An arginine at the start of a beta strand is the most distinctive residue of this site, a positive charge beside a stretch of hydrophobic side chains. It belongs to the target, the Fe2OG dioxygenase domain of mouse tRNA (carboxymethyluridine(34)-5-O)-methyltransferase ALKBH8, whose partner here is a 92-residue minibinder. All structures and binding outcomes are computed, and none comes from a laboratory measurement.

Target sequence: KPDQLTINQYEPGHGIPAHIDTHSAFEDEIISLSLGSAIVMDFKHPEGVTVQVMLPRRSLLVMTGESRYLWTHGITPRKFDTVQASEQFKGGIITSDIGDLTLSKRGMRTSFTFRKVR

Starting binder: SDKLKIVTLDLDPRDDFSNLSRDEKEEVLEILRDILELLKSGKVEAYIYDEDGDKKPDKELKKPRGMDKDEVRELLEIYEDLLEILGFDDFD

The predicted pose of the binder on its target:
């Protein structure tokens, strides 16, 4: 059962560099609640692949396994995200397919990151 | 192998979390309860990030009395709506 909570707040245009939450400090599962505004999070694999994940407002992100320990995650500083219209509400991995792209204007995002201390 | 899961909690009174099973709703309820308990205890770290990605402690977010902030109210709204949808009264 997680016993540590961190609240992070991001204004439009603000972000966080790519990182991995410290393995020795926290157990396997990391849960992050997104409130306020939607945002796109970048996940980067050590081999160079980057995946963008749409995190809608009022959503829970659960990271375990490779997403927790192998891929770095971060938020690029920008005021707008380009997403597929379908992903704007549902969330998920943003594909590179051309189609129903839309601009998602960032507002203030607050995350509640919920972890268990080792 | 790779586990990334996103669960949308957006409540429209007309839509009732129709995209989540009852078991998923109960799991979310437990997560929200645990978050609320940690907020009340004051065992919380809080940060505001700047343009360069550097973090800065936010003393107002750290305080347990910050339970009246907009973000905490939104969290409580989600929690109470989920309780109602699952058929729990305000009684435990």
């Amino acid at each position: 059962k997680p016993d540590q909570l961190t609240i992070n707040q991001y204004e439009p245009g603000h972000g966080i560099p790519a990182h991995i939450d410290t393995h020795s400090a926290f157990e396997d599962e990391i849960i992050s609640l997104s409130l306020g505004s939607a945002i796109v999070m970048d996940f980067k694999h050590p081999e160079g692949v980057t995946v963008q994940v749409m995190l809608p407002r009022r959503s829970l992100l659960v990271m375990t396994g490779e997403s927790r320990y192998l891929w770095t995650h971060g938020i690029t500083p920008r005021k707008f995200d380009t997403v597929q219209a379908s992903e704007q509400f549902k969330g998920g991995i943003i594909t590179s397919d051309i189609g129903d792209l839309t601009l998602s204007k960032r507002g203030m995002r607050t995350s509640f990151t919920f972890r268990k201390v080792r | 192998s790779d586990k990334l899961k996103i669960v949308t909690l957006d409540l429209d009174p007309r839509d009732d979390f129709s995209n989540l099973s009852r078991d998923e709703k109960e799991e979310v309820l437990e997560i929200l309860r645990d978050i609320l308990e940690l907020l009340k205890s004051g065992k919380v770290e809080a940060y505001i990030y700047d343009e360069d990605g550097d973090k800065k402690p936010d003393k107002e977010l750290k305080k347990p009395r910050g339970m009246d902030k907009d973000e905490v109210r939104e969290l409580l709204e989600i929690y109470e709506d989920l309780l109602e949808i699952l058929g729990f009264d305000d009684f435990d």

That arginine is the target's Arg58. The binder pairs one strand with the target's Arg58 to Val62 and another with its Leu5 to Gln9, while helices cover the surface between. Substitutions are always in the binder, and three-letter names denote target residues unless marked otherwise. Each variant is built on and compared with the incumbent, the best design so far.

The first variant changes lysine 3 to alanine, in a loop that packs on Thr64 and forms backbone hydrogen bonds with Thr64 and Ser67. Predicted affinity holds steady, so the incumbent stays. Alanine keeps these contacts, which suggests that they need little of the side chain.

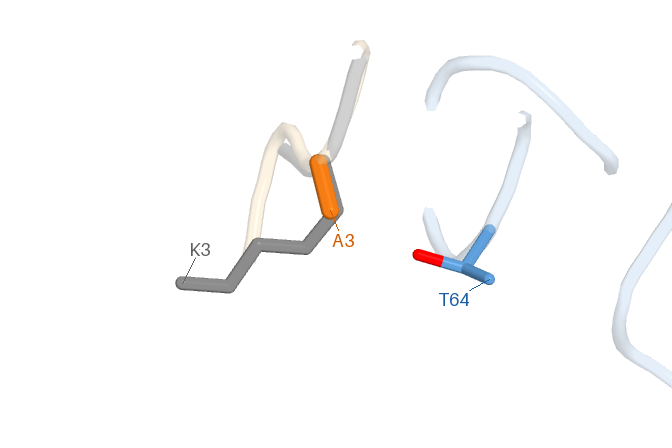
Lysine 3 to alanine beside Thr64, with the old side chain gray, the new one orange and target residues blue. Throughout, dashed lines are the polar contacts of just the one model drawn; the text follows the consensus of the predictions, so the two can differ.

Glutamate 74 to arginine alters a helix residue that packs on Leu35 and forms salt bridges with Arg57 and Arg58. The variant performs about equally in silico and is set aside. Positive charge now faces Arg58, and the binder's Glu77 loses its salt bridge too. New hydrophobic packing elsewhere may compensate.

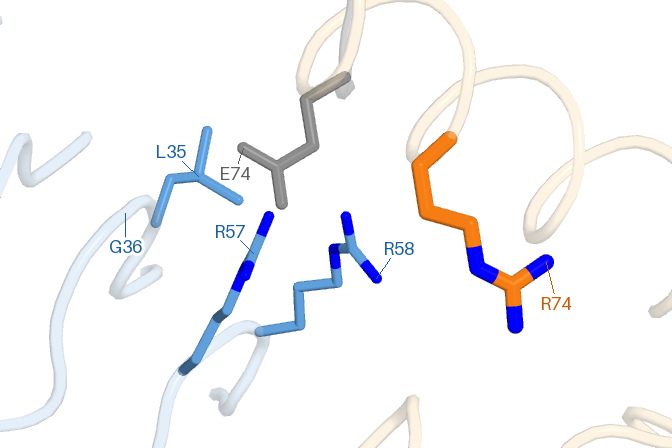
Glutamate 74 to arginine near Leu35, Arg57 and Arg58.

Lysine 5 to methionine replaces a loop residue whose backbone pairs with Val62. This is expected neither to help nor to hurt, and lysine stays. Methionine keeps the pairing and adds packing on Val62, apparently too little to matter.

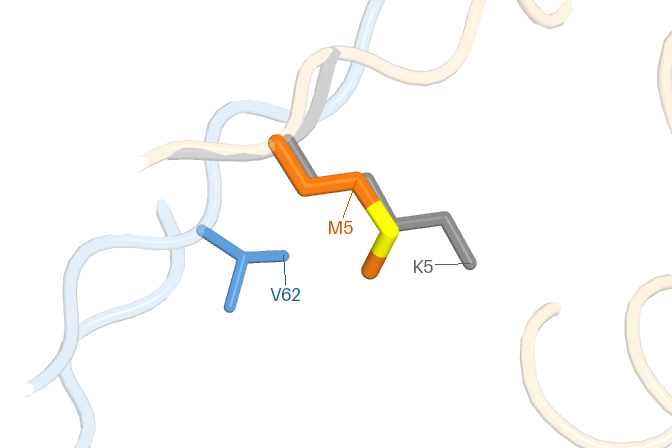
Lysine 5 to methionine beside Val62.

Glutamate 45 to threonine comes with isoleucine 48 to lysine, both in the second strand. The glutamate pairs with Leu5 and Ile7 and packs on Thr6, while the isoleucine grazes Gln9. Predicted affinity is essentially unchanged, and neither is kept. Threonine loses the packing and lysine gains some on Gln9, but the backbone pairing, probably the important part, survives.

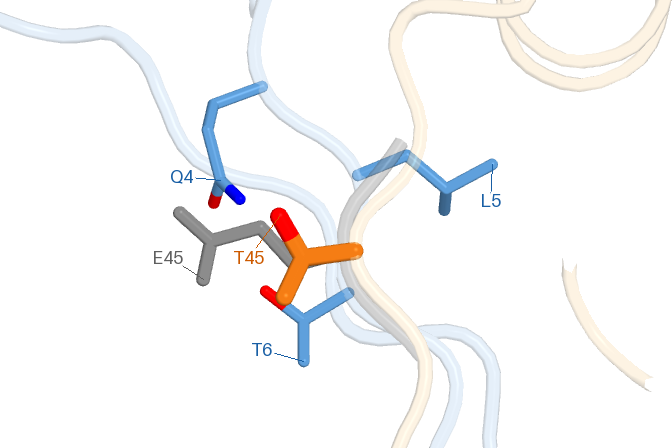
Glutamate 45 to threonine near Gln4, Leu5 and Thr6.

Glutamate 37 to leucine changes a first-helix residue that only brushes Lys1. Binding is predicted to stay level, so the incumbent remains. Leucine finds no stable contact, as befits a position at the rim.

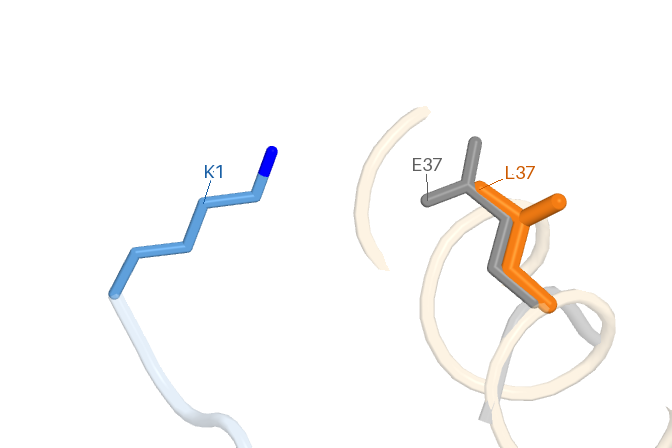
Glutamate 37 to leucine near Lys1.

Tyrosine 47 to leucine and tyrosine 49 to leucine are made together. Both tyrosines pair with the target's strand; the first also packs on Thr6, and the second hydrogen-bonds to Asn8 and lies against Tyr10 and Ile16. The variant is expected to be a far weaker binder and is dropped. It has no reliable placement on the target. Broad rings may cover this strand as leucines cannot, though either substitution could be responsible.

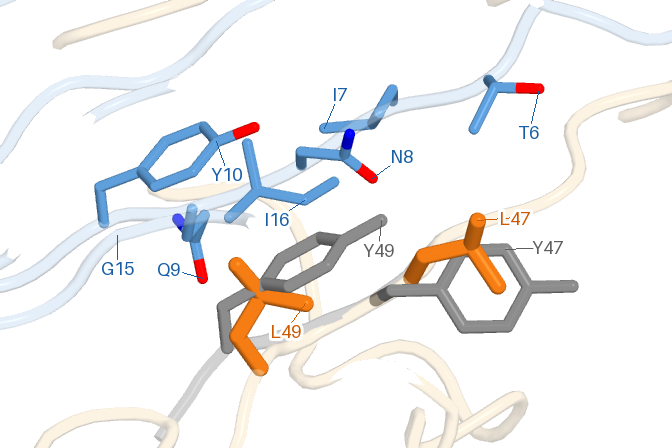
Tyrosine 47 to leucine and tyrosine 49 to leucine, with the target's Thr6 to Tyr10 and Ile16.

Valine 7 to leucine accompanies leucine 38 to lysine. The valine pairs with Leu60, and the leucine packs on Asp3, Gln4, Leu5 and Phe114. Predicted affinity rises, and this variant becomes the incumbent with both substitutions. Position 7 now pairs with and packs on Val62, implying that the strand has slid by two residues, and the binder's Leu4 reaches Val51 and Trp71. Lysine still packs on Leu5 and adds a hydrogen bond to the Asp3 backbone. Either the new register or the polar anchor could explain the gain.

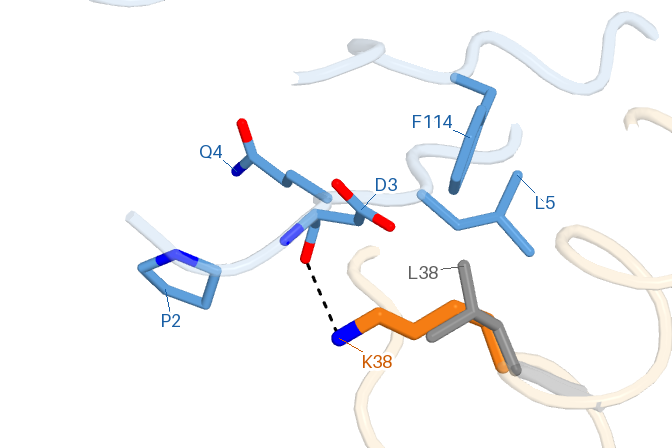
Leucine 38 to lysine among Asp3, Gln4, Leu5 and Phe114.

Threonine 8 to leucine changes a strand residue that now makes only glancing contact with Leu55, Leu60 and Leu61. The substitution is predicted to boost binding and joins the incumbent. Leucine packs on Leu55 and Leu61, so a longer, nonpolar side chain probably fills a hydrophobic patch that threonine hardly reaches.

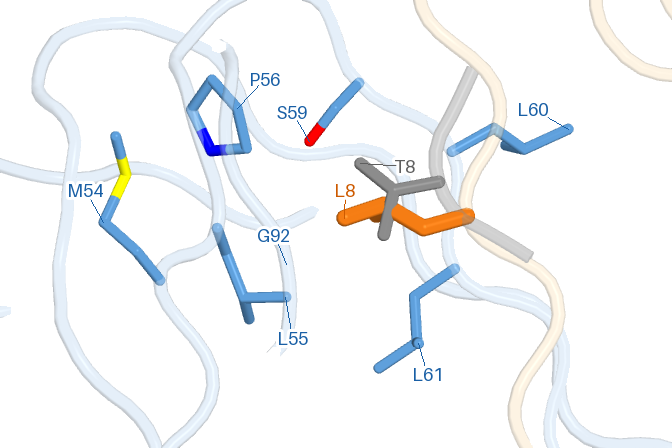
Threonine 8 to leucine near Leu55, Leu60 and Leu61.

Aspartate 34 to glutamate is paired with aspartate 68 to isoleucine. The former aspartate packs on Phe114 and forms a salt bridge with Lys1; the latter has no lasting contact. The pair ties with the incumbent in silico and is not carried forward. Glutamate loses the bridge and approaches the like-charged Asp3, a cost that isoleucine's new packing on Ile7 may offset.

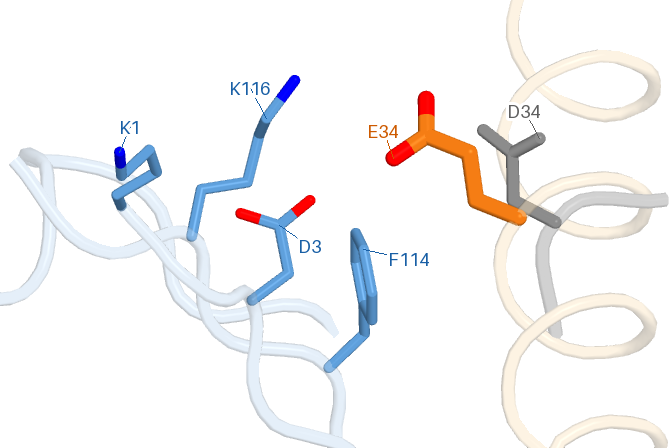
Aspartate 34 to glutamate near Lys1, Asp3 and Phe114.

Leucine 11 to phenylalanine enlarges a loop residue that pairs with Arg58 and packs along Arg58, Ser59 and Leu60. Predicted affinity falls sharply, so leucine stays. Phenylalanine scarcely reaches Arg58, and the binder's N-terminal contacts rearrange. The ring may suit the end of this strand poorly.

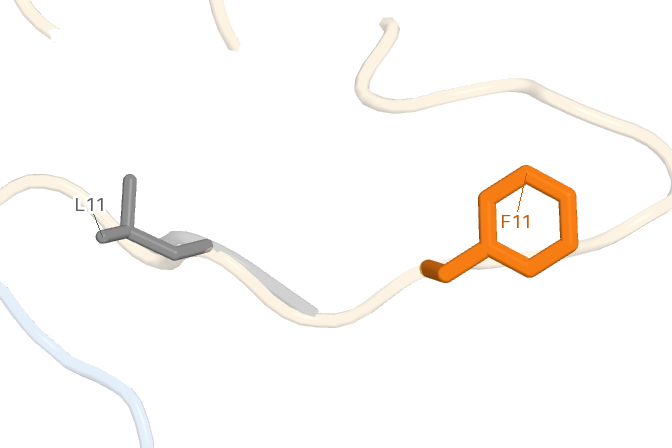
Leucine 11 to phenylalanine, with the old binder laid onto the new pose and no target residue close enough to draw.

Aspartate 10 to asparagine and alanine 46 to threonine alter strand residues that lightly touch Arg58 and Ile7, respectively. Together they are expected to hurt, and both are discarded. Asparagine hydrogen-bonds to the Phe89 backbone and threonine packs on Ile7, but the binder's Asp50 loses its pairing with Gly15 and its Leu61 leaves Ile7. Those losses may outweigh the additions.

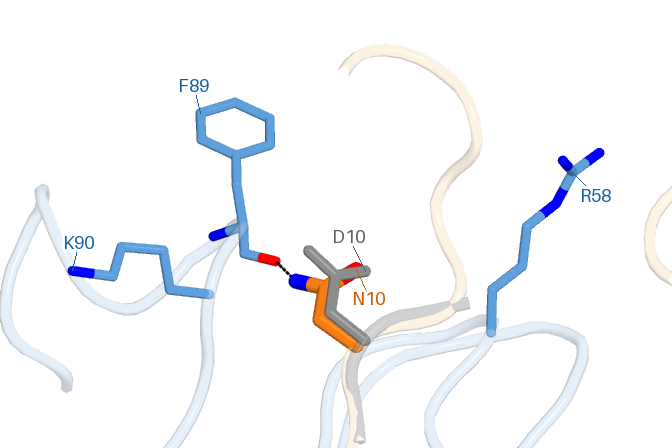
Aspartate 10 to asparagine near Arg58, Phe89 and Lys90.

Isoleucine 6 to methionine, at a position packing on Val53 and Leu61, is combined with leucine 11 to phenylalanine, beside Arg58 to Leu60. This variant underperforms badly in silico and is rejected. Methionine extends to Phe43 and Ser67, while phenylalanine now keeps leucine's contacts and adds Leu33, so the local contacts do not explain the drop. Phenylalanine is the likelier cause, given its result alone.

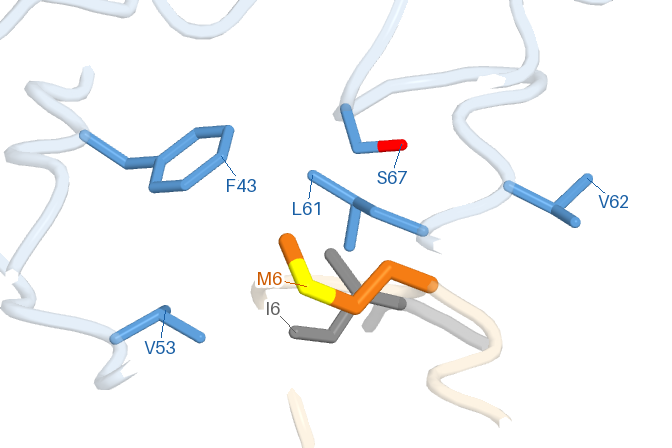
Isoleucine 6 to methionine among Phe43, Val53, Leu61 and Ser67.

Glutamate 71 to glutamine removes the charge from a helix residue that hydrogen-bonds to Thr110 and packs on Phe112. Predicted affinity barely moves, and glutamate is retained. Glutamine leaves Phe112 but keeps the hydrogen bond, which apparently needs no charge.

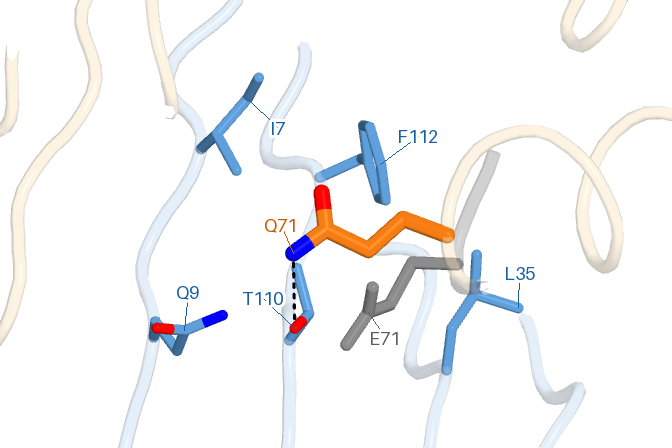
Glutamate 71 to glutamine near Thr110 and Phe112.

Glutamate 74 to aspartate shortens the side chain that reaches Leu35, the Gly36 backbone, Arg57 and Arg58. The variant is expected to bind about as well as the incumbent, which stays. Aspartate keeps the salt bridges, and the lost contacts with Leu35 and Gly36 seem dispensable.

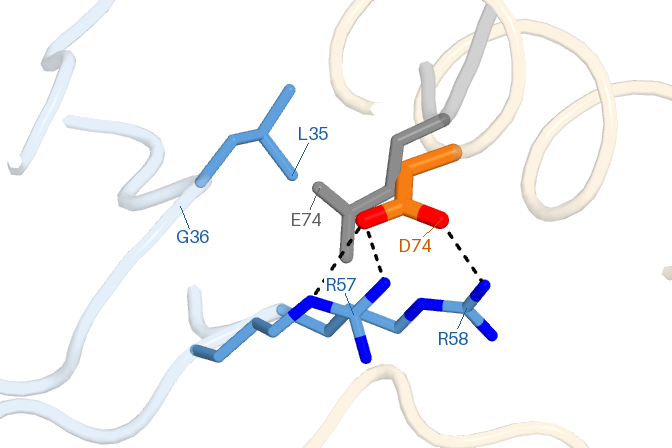
Glutamate 74 to aspartate near Leu35, Gly36, Arg57 and Arg58.

Lysine 3 to leucine is made with isoleucine 78 to glutamine. The lysine now just skims Trp71, while the isoleucine packs on Arg58. The pair is predicted to diminish binding severely and is dropped. No dependable pose emerges. Losing nonpolar cover for Arg58 is a plausible cause, but neither substitution is tested alone.

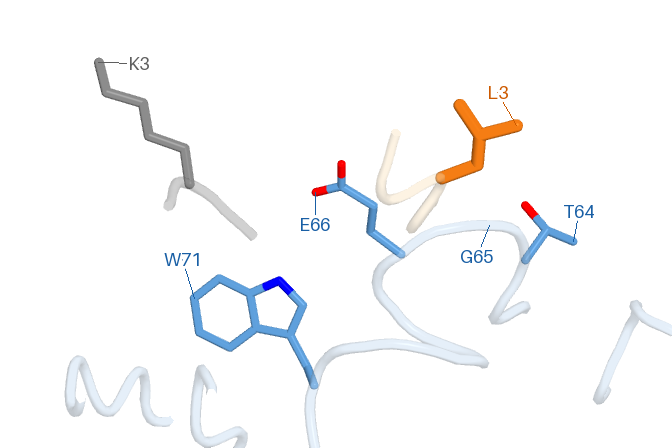
Lysine 3 to leucine near Thr64, Glu66 and Trp71, with the variant laid onto the earlier design's pose.

Glutamate 74 to tyrosine puts a ring in place of the acid that contacts Leu35, Gly36, Arg57 and Arg58. Predicted affinity falls steeply, leaving the incumbent in place. Tyrosine packs only on Arg58, and the first helix loses contacts with Lys1, Asp3 and Phe114. Since arginine was tolerated here in the starting design, rigid bulk displacing the binder is a likelier reason than lost charge alone.

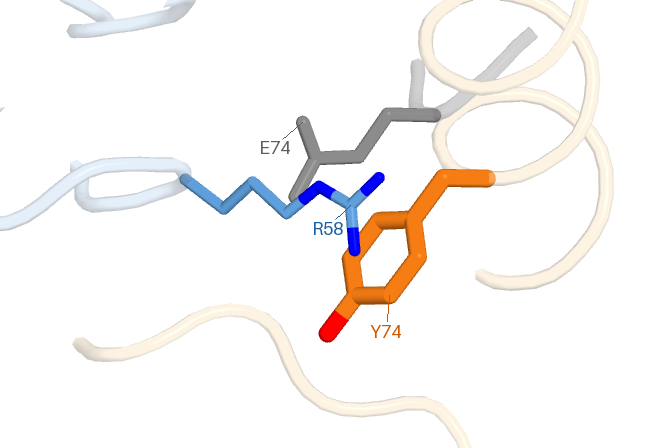
Glutamate 74 to tyrosine beside Arg58, with the old binder laid onto the new pose.

Leucine 7 to glutamine, at the contact with Val62, comes with glutamate 74 to serine, at the salt bridges with Arg57 and Arg58. The result is expected to be a weaker binder and is not kept. Glutamine still pairs with and packs on Val62, while serine offers only a hydrogen bond to Arg58. A polar group against valine, serine's short reach, or both may be responsible.

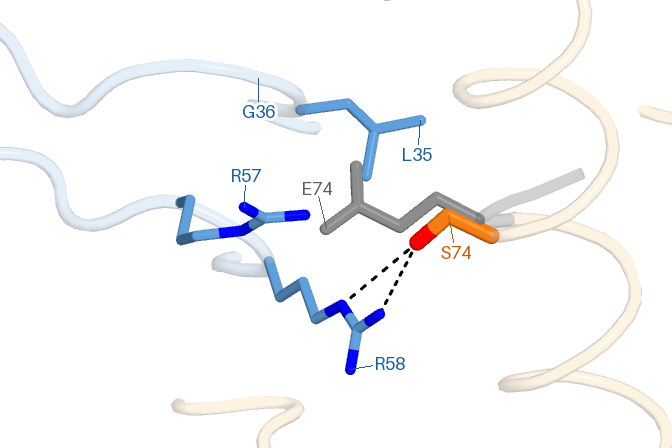
Glutamate 74 to serine near Leu35, Gly36, Arg57 and Arg58.

Glutamate 45 to leucine and isoleucine 48 to glutamate change the residue that pairs with Leu5 and Ile7 and the one that grazes Gln9. This variant underperforms in silico and is set aside. Both positions keep their contacts, which leaves the decline unexplained, although the binder's Leu61 does slip off Ile7.

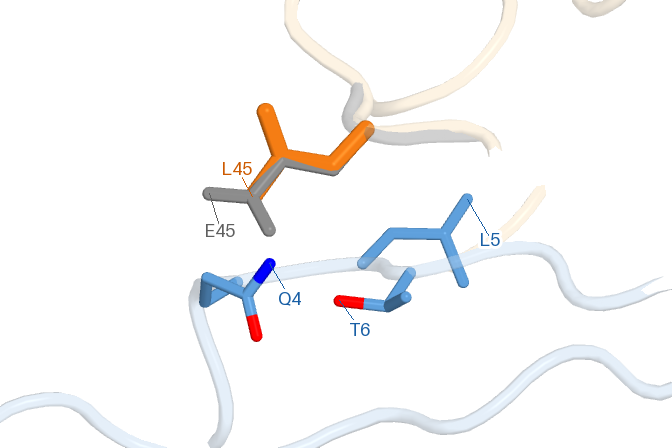
Glutamate 45 to leucine near Gln4, Leu5 and Thr6.

The best design overall carries valine 7 to leucine, threonine 8 to leucine and leucine 38 to lysine. It has a confidently modelled interface and is expected to be a much stronger binder than the starting design.

Final binder: SDKLKILLLDLDPRDDFSNLSRDEKEEVLEILRDILEKLKSGKVEAYIYDEDGDKKPDKELKKPRGMDKDEVRELLEIYEDLLEILGFDDFD

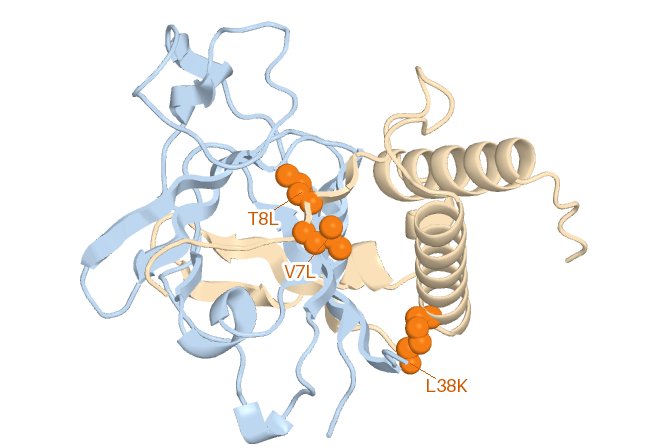
The whole final complex, with the target pale blue, the binder pale orange and side chains that differ from the start as orange spheres.

For this target, the predictions favor a binder that pairs with both strand edges and covers the nearby hydrophobic surface. Along the target's Arg58 to Val62, they favor leucines at binder positions 7, 8 and 11, with the clearest gain where position 8 meets Leu55 and Leu61. Along the other edge, they favor keeping the tyrosines at binder positions 47 and 49. Lysine suits position 38 beside Asp3, though its benefit is not separated from that of the binder's Leu7. Position 71 takes an acid or an amide facing Thr110. Near Arg58, an acid at 74 and isoleucine at 78 are the safest choices, although the charge at 74 appears negotiable.

The predictions argue against phenylalanine at binder position 11, tyrosine at 74 and replacing both strand tyrosines with leucine. They also disfavor judging a substitution by its added contacts alone, since local gains can come with losses elsewhere in the interface.